The target was an AraC-type DNA-binding domain-containing protein from Chromatiaceae.

Target sequence: MPPHTEERMKQLSSAARTPPYSPAPPPQLNHLPQSRHGTIGAMTARADAIDKHQDRSSRNLAFIDASQAAGAQSWVPIIYRQISPGQFHGRMDIVDFGDLTLVHEQHHQSVNKSGALPPGQCTLSFIDRGHHDARFSQFVIAGEDLAFFQPEQHEFDILMPGGHTNSYARIDQNALIRDLHILDAALADRLGASRSLQSLGTVGKARLERVMHQILTVGKAPGTGRGGADPAGLHAILKEQILLAITASGPWHSGDAPYLHGRRRAWRTARAAREFMEDCLNRGITPGMVDLCAHLHVSERTLRYVFNEQMGCPPATYLRRLRLNGARAELLDPGAATTSVTAVATRWGFLQMGHFSRDYRALFHEKPSLTLARALSV

Starting minibinder sequence: MTKEEFYSRLKELQKVIESRKDGDMDDDLARFMALDILEELEEYVPEFSDDGELIELFRVLTKKFKNR

Predicted starting complex, target first:
Amino acid sequence: MPPHTEERMKQLSSAARTPPYSPAPPPQLNHLPQSRHGTIGAMTARADAIDKHQDRSSRNLAFIDASQAAGAQSWVPIIYRQISPGQFHGRMDIVDFGDLTLVHEQHHQSVNKSGALPPGQCTLSFIDRGHHDARFSQFVIAGEDLAFFQPEQHEFDILMPGGHTNSYARIDQNALIRDLHILDAALADRLGASRSLQSLGTVGKARLERVMHQILTVGKAPGTGRGGADPAGLHAILKEQILLAITASGPWHSGDAPYLHGRRRAWRTARAAREFMEDCLNRGITPGMVDLCAHLHVSERTLRYVFNEQMGCPPATYLRRLRLNGARAELLDPGAATTSVTAVATRWGFLQMGHFSRDYRALFHEKPSLTLARALSV
Amino acid sequence: MTKEEFYSRLKELQKVIESRKDGDMDDDLARFMALDILEELEEYVPEFSDDGELIELFRVLTKKFKNR
Repeated sequence: MPPHTEERMKQLSSAARTPPYSPAPPPQLNHLPQSRHGTIGAMTARADAIDKHQDRSSRNLAFIDASQAAGAQSWVPIIYRQISPGQFHGRMDIVDFGDLTLVHEQHHQSVNKSGALPPGQCTLSFIDRGHHDARFSQFVIAGEDLAFFQPEQHEFDILMPGGHTNSYARIDQNALIRDLHILDAALADRLGASRSLQSLGTVGKARLERVMHQILTVGKAPGTGRGGADPAGLHAILKEQILLAITASGPWHSGDAPYLHGRRRAWRTARAAREFMEDCLNRGITPGMVDLCAHLHVSERTLRYVFNEQMGCPPATYLRRLRLNGARAELLDPGAATTSVTAVATRWGFLQMGHFSRDYRALFHEKPSLTLARALSV
Repeated sequence: MTKEEFYSRLKELQKVIESRKDGDMDDDLARFMALDILEELEEYVPEFSDDGELIELFRVLTKKFKNR
């Protein structure tokens, strides 16, 4: 066997990949935790990544990019895409009990979020009423109406308008279903078998929201003296209130909650379109409207309707924003192949640098060269 | 889904069918929207089987759409 056969196969594999394959840089220059001045690191990194509340693992984070907010949720493979123009400003408060995690999130810009819950993990989620309705897959969410149960492996696609706050509890699903089975075996069986989003109704929402707000508020306090609640006590109260909120919720017995009704065909079509766009982009191809319509078997007018309903923008606009978000994520985490703004723009299918720079500034209110310069600065 | 919500969605379907007939809406879009509504409503039909007028309206509109 020639000594170069293995090298040739590695080279061919790298050349066939889009984007280019590049191993992670060596960790001997670990500047991820802190920049030299701390300004960008304090704003973009979790400034208190190792919280002094080690027994609670409480974190209060601020972000200047949607992908950083997504990355802070390490338990779930989730992608955020900024949809509305402007500089991104986001906050996330996290209280981690190990088997259960509370998250409270807010961001100023509209974000499209997609992913799937890993095996064994479920969530209970709330979205406040803002100026615009959120979309959770096929459903329009009207603020105070509902809390949602998301089962393990559930695929989600969320349009979260800017200015909304949302909260969720991540929970070990097997443990939750086991405890629930003690209280209501039929409900536990139904939720344990579920592969779709379930509404908890307004009674369940109100009960759980109150408890989660109290715990998140205490988690921000230093936990000094009698003002600091016992973490084990808070954990136990929260678990009990989760079970009570689920069992108090009606009408679980009719399958999907009666408060949720949605545009299943529109949502499936929008998701299939996004998946096709992403598949093409991963292969270095930018699909056109003809390609999308042919793949989905719909007219251009139908595709526009679907995207306006599900994404709040036309399909060509969404595709451009998808590419711009991909380019920004690469500029913010430059690898060996990220040598210039032009190289990144070309990789994401932008043929004219003036158009790329204009579109990038229009969406992010920042020059792409500034984004790269900040990411490269110590 | 409530009976009132089901009826409201049937009225939406009726409007889509009428808009298509009047030429006010693109034919492919109207077909897509009608199918979207029908797919939603079909799972609730057994739940409302005790309301013959409601279920008959569903069937009339479904037939009207398919016969175009």

All structures and binding effects described here were predicted by computer, not measured in a laboratory.

## Variant 1: Asp36 to Gln

Mutating Asp36 to Gln, in the binder's second helix, increased predicted affinity. Both side chains lay against target Arg263 and Arg265. Aspartate had hydrogen-bonded to the backbone of target Arg264 and Arg265, whereas glutamine bonded to the Ala266 backbone and to Tyr305. Its longer, neutral side chain can both donate and accept hydrogen bonds, which may have suited this site. This became the best design so far.

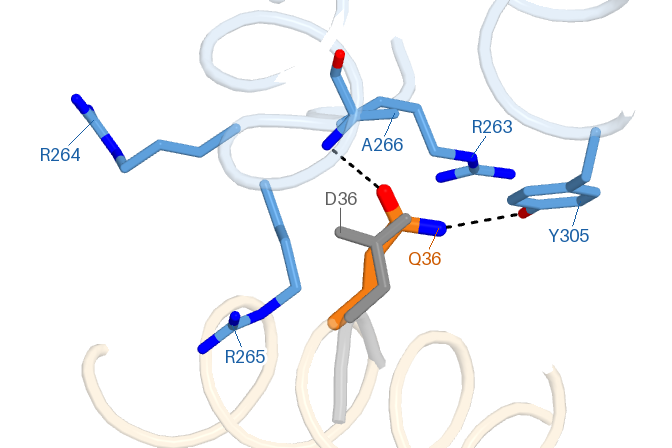
Binder Asp36 (gray) to Gln (orange), with target Arg263, Arg264, Arg265, Ala266 and Tyr305 in blue. Here and below, any dashes link polar atoms that lie close in one sampled model; the text counts only contacts that most of the models share.

## Variant 2: Glu5 to Gln

Changing Glu5 to Gln in the binder's first helix left predicted affinity about the same. Neither residue made a lasting contact with the target, so removing the charge apparently mattered little. The mutation was not kept.

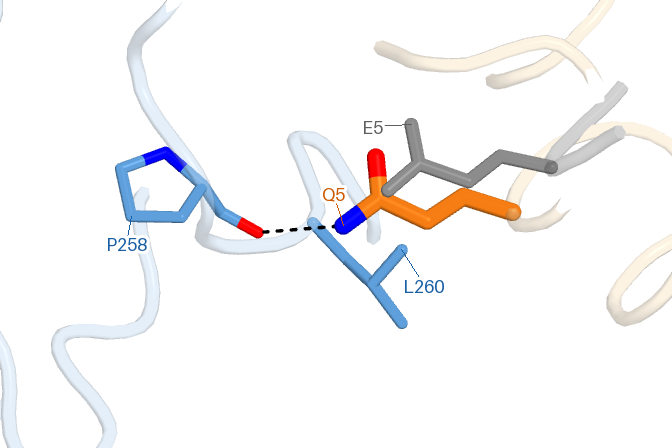
Binder Glu5 to Gln, with target Pro258 and Leu260.

## Variant 3: Arg59 to Asn

Arg59 to Asn, in the binder's third helix, had essentially no predicted effect. The position did not engage the target before or after, and the best design so far stayed as it was.

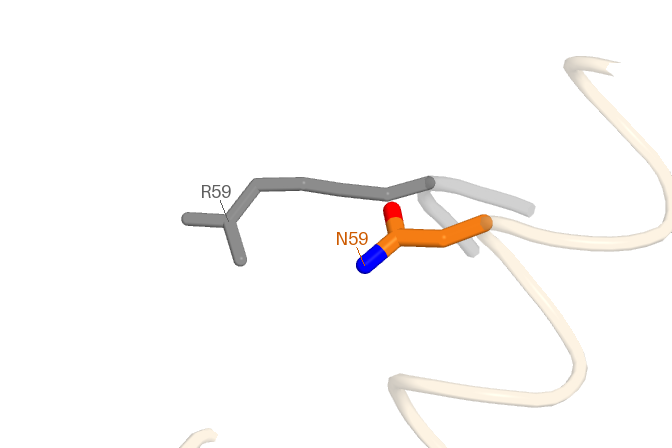
Binder Arg59 to Asn, with no target residue near enough to show.

## Variant 4: Positions 26, 32, 39 and 44

With Asp26 to Thr in a loop, and Phe32 to Tyr, Glu39 to Asp and Tyr44 to Leu in the second helix, the binder was predicted to bind much more weakly. Thr26 lost the hydrogen bond to target Ser299 and the contact with Arg301. The shorter Asp39 kept a salt bridge to target Arg265 but no longer reached Arg268. Tyr32 added hydrogen bonds, including to target Thr269, and Leu44 only grazed target Tyr259. No single mutation could be blamed from this variant, and the set was discarded.

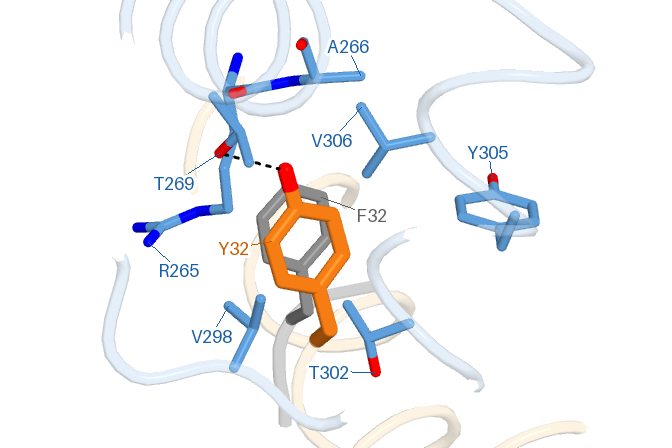
Binder Phe32 to Tyr, with target Arg265, Ala266, Thr269, Val298, Thr302, Tyr305 and Val306.

## Variant 5: Phe32 to Tyr

On its own, Phe32 to Tyr weakened the modelled interaction. The binder's phenylalanine had nestled among target Arg265, Ala266, Thr269, Thr302, Tyr305 and Val306. Tyrosine occupied the same pocket, touched Val298, and hydrogen-bonded to Thr269 and the backbone of Arg265 and Ala266. Those bonds may not have repaid the cost of taking a hydroxyl out of water and fitting it into a partly nonpolar pocket. Phe32 stayed.

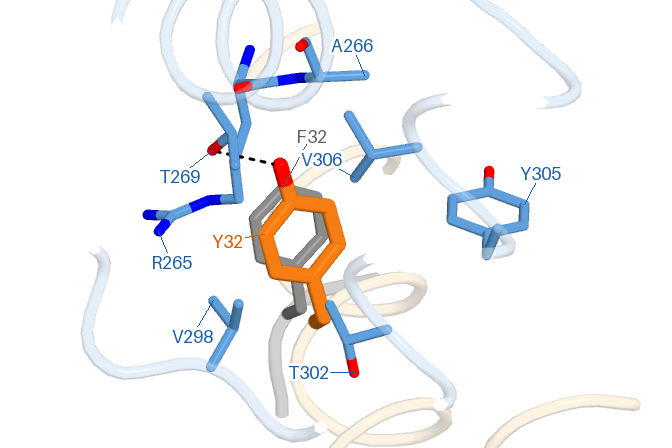
Binder Phe32 to Tyr, among target Arg265, Ala266, Thr269, Val298, Thr302, Tyr305 and Val306.

## Variant 6: Positions 5, 9, 46 and 59

Glu5 to Gln, Arg9 to Tyr, Pro46 to Glu and Arg59 to Asn together increased predicted affinity. In the binder's first helix, Arg9 had sat near the similarly charged target Arg263. Tyr9 instead rested against target His261 and hydrogen-bonded to the Gly262 backbone, while binder Glu12 gained a salt bridge to Arg263. Gln5 now bonded to the backbone of target Ala257 and touched Pro258. Binder Glu46 and Asn59 made no persistent target contacts.

Relief of charge repulsion was a plausible explanation, although the mutation at position 9 was not isolated. All four were carried forward in the best design so far.

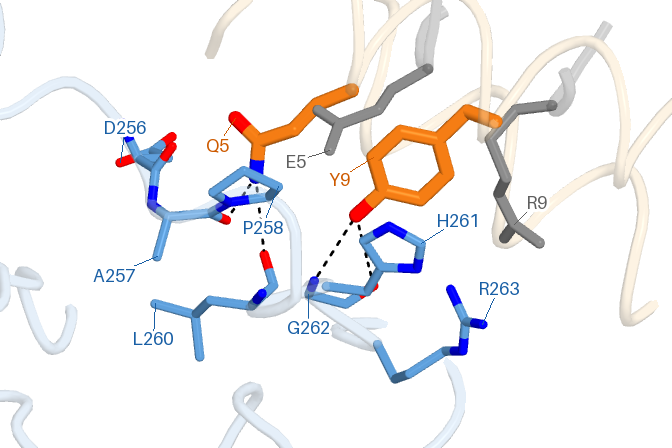
Binder Glu5 to Gln and Arg9 to Tyr, with target residues including Ala257, Pro258, His261, Gly262 and Arg263.

## Variant 7: Glu56 to Asp

The modelled interaction was about as strong after Glu56 to Asp, in the binder's third helix. Neither acid held a contact with the target. Changes elsewhere, including a salt bridge from binder Glu43 to target Arg264, brought no clear net benefit, and Glu56 was retained.

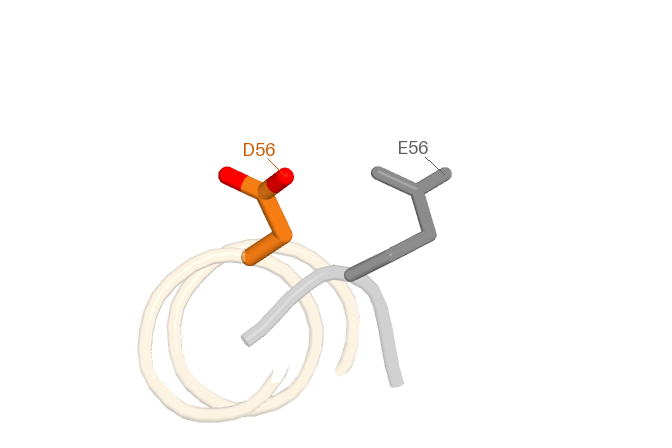
Binder Glu56 to Asp, with no target residue close enough to draw.

## Variant 8: Gln36 to Asp

Reverting binder Gln36 to Asp sharply decreased predicted affinity. Hydrogen bonds to target Tyr305 and the Ala266 backbone gave way to bonding with the Arg265 backbone. Binder Asp26 and Glu39 also lost hydrogen bonds, to target Ser299 and Arg264 respectively. The neutral amide again seemed the better fit, despite the nearby arginines, and Gln36 was kept.

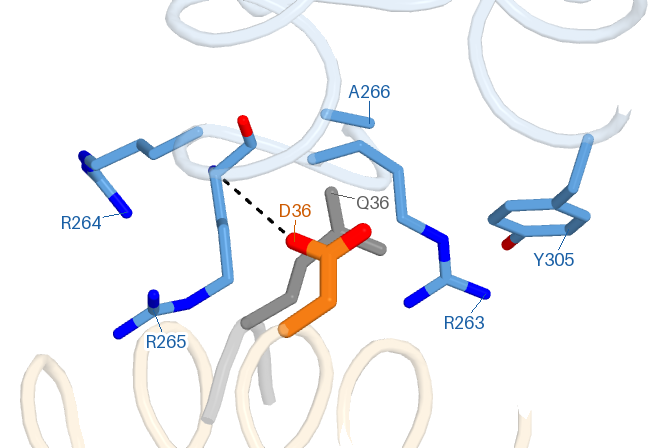
Binder Gln36 to Asp, with target Arg263, Arg264, Arg265, Ala266 and Tyr305.

## Variant 9: Asp26 to Glu

With Asp26 to Glu, in the loop before its second helix, the binder was predicted to bind more tightly. Local contacts did not explain this, since Glu26 gave up aspartate's contacts with target Ser299 and Arg301 and formed no stable replacements.

The binder shifted on the target, however. Its Tyr9 left target His261 and Gly262 to lie against Leu12 and Leu260 and hydrogen-bond to the Leu12 backbone, while its Glu12 lost the salt bridge to Arg263. The gain may have come from this more hydrophobic arrangement. The variant became the best design so far.

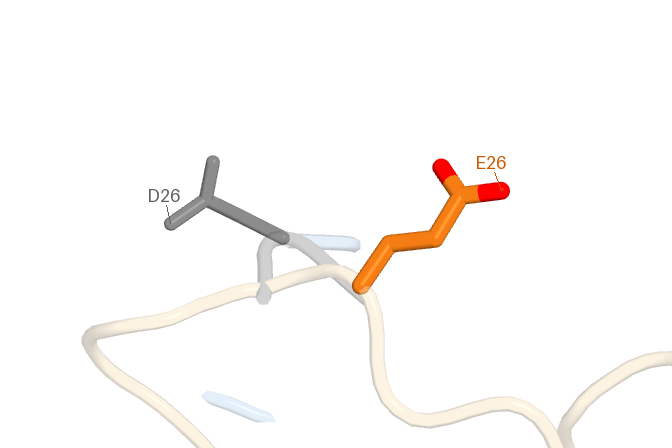
Binder Asp26 to Glu, with the old binder overlaid on the new pose and no target residue near enough to show.

## Variant 10: Leu13 to Ala

The predicted effect of Leu13 to Ala, in the binder's first helix, was negative. Leucine had touched target Met9, which alanine did not reach, and binder Tyr9 lost its hold on target Leu12. Trimming the side chain probably loosened this hydrophobic patch. Leu13 remained.

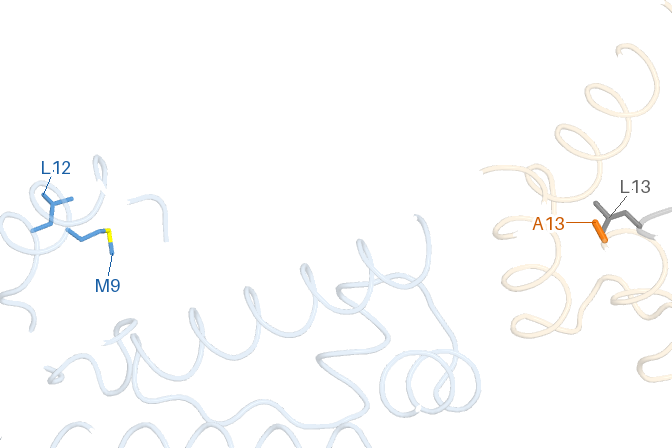
Binder Leu13 to Ala, with target Met9 and Leu12.

## Variant 11: Leu41 to Tyr

Leu41 to Tyr, in the binder's second helix, made the modelled interaction much weaker. Leucine had rested against target Leu260, but tyrosine found no consistent partner. The binder moved, and its Tyr9 separated from target Leu12 and Leu260. The larger ring may have been hard to accommodate, and the mutation was dropped.

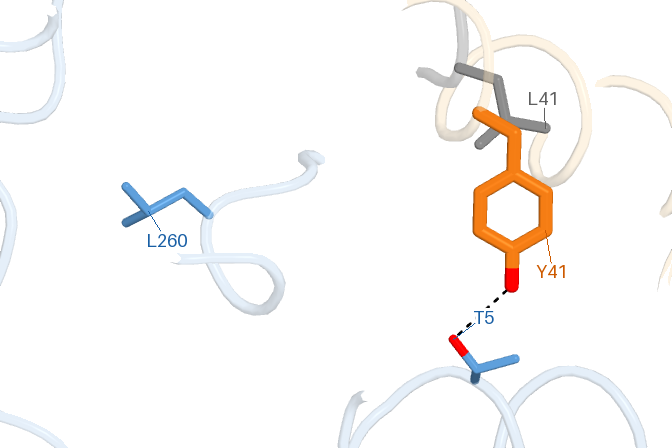
Binder Leu41 to Tyr, with target Thr5 and Leu260.

## Variant 12: Leu41 to Phe

Mutating binder Leu41 to Phe also decreased predicted affinity greatly. Phenylalanine touched target Thr5 instead of Leu260, the pose shifted, and binder Tyr9 traded target Leu12 and Leu260 for Thr5 and Met9. Because phenylalanine lacks a hydroxyl, the two variants pointed to aromatic size or shape as the likely problem. Leu41 was kept.

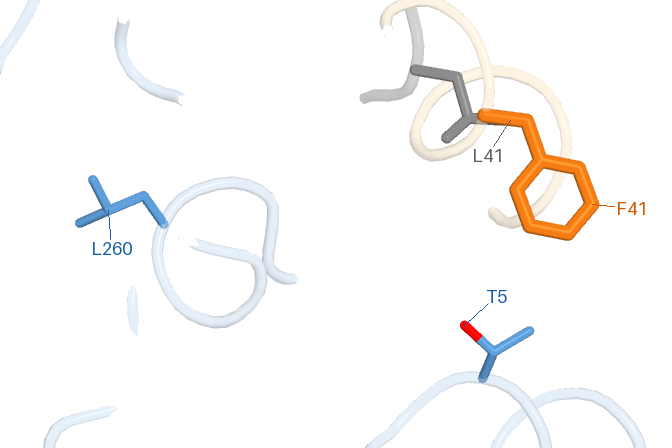
Binder Leu41 to Phe, with target Thr5 and Leu260.

## Variant 13: Gln36 to Asp

Gln36 to Asp, now in the binder carrying Glu26, had a strongly negative predicted effect. Aspartate kept glutamine's contacts with target Arg263 and Arg265 and its hydrogen bond to the Ala266 backbone, and even added bonding to the Arg265 backbone. Local hydrogen bonds therefore did not explain the loss. A shift in pose, which pulled binder Tyr9 off target Leu12 and Leu260, may have contributed. Gln36 stayed.

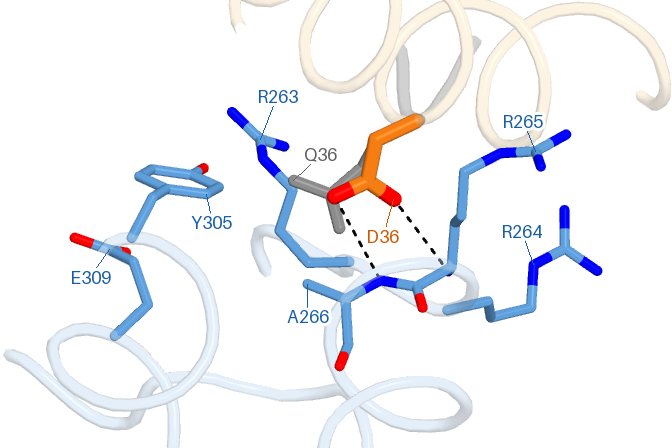
Binder Gln36 to Asp, with target Arg263, Arg264, Arg265, Ala266, Tyr305 and Glu309.

## Variant 14: Leu29 to Lys

After Leu29 to Lys, early in the second helix, the binder was predicted to bind far more weakly. Leucine had contacted target Met1, Glu6, Arg301 and Tyr305, and its backbone had hydrogen-bonded to Thr302. Lysine retained only Arg301 and Tyr305, and binder Tyr9 left target Leu12 and Leu260 as the pose changed. Replacing a nonpolar group with a positive charge beside target Arg301 was probably unfavorable. The mutation was rejected.

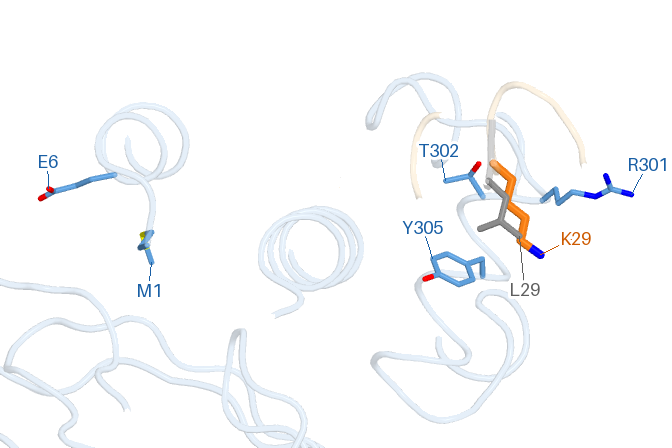
Binder Leu29 to Lys, with target Met1, Glu6, Arg301, Thr302 and Tyr305.

## The resulting design

Variant 9 was the best overall and was predicted to bind far more tightly than the starting binder. It carried Glu5 to Gln, Arg9 to Tyr, Asp26 to Glu, Asp36 to Gln, Pro46 to Glu and Arg59 to Asn.

Final sequence: MTKEQFYSYLKELQKVIESRKDGDMEDDLARFMALQILEELEEYVEEFSDDGELIELFNVLTKKFKNR

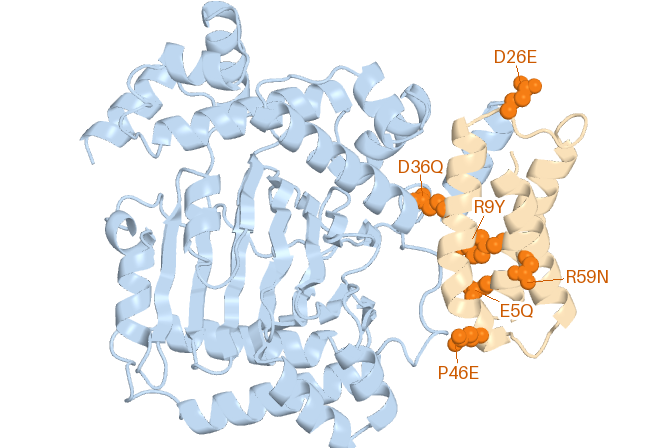
The final complex, with the target pale blue, the binder pale orange and side chains that differ from the start as orange spheres.

## What the predictions favored

The binder's second helix carried most of the modelled interface. There the predictions favored nonpolar Leu29 over lysine, Phe32 over tyrosine and neutral Gln36 over aspartate. Acidic residues flanked this core: binder Asp28 hydrogen-bonded to target Ser299 and Thr302, while binder Glu39, Glu40 and Glu43 formed salt bridges with the target's patch of Arg264, Arg265 and Arg268. None of these acids was tested alone.

A second, hydrophobic patch placed binder Tyr9, Leu13 and Leu41 against target Met9, Leu12 and Leu260. The predictions favored leucine at both 13 and 41, along with Glu26, which accompanied this pose without gripping the target itself. They argued against shrinking binder position 13 to alanine, placing an aromatic ring at 41, or adding lysine at 29. A positive charge at position 9 was also suspect, though on less direct evidence. Overall, they favored closely fitted nonpolar side chains and a neutral amide, bordered by acids facing the target's arginines.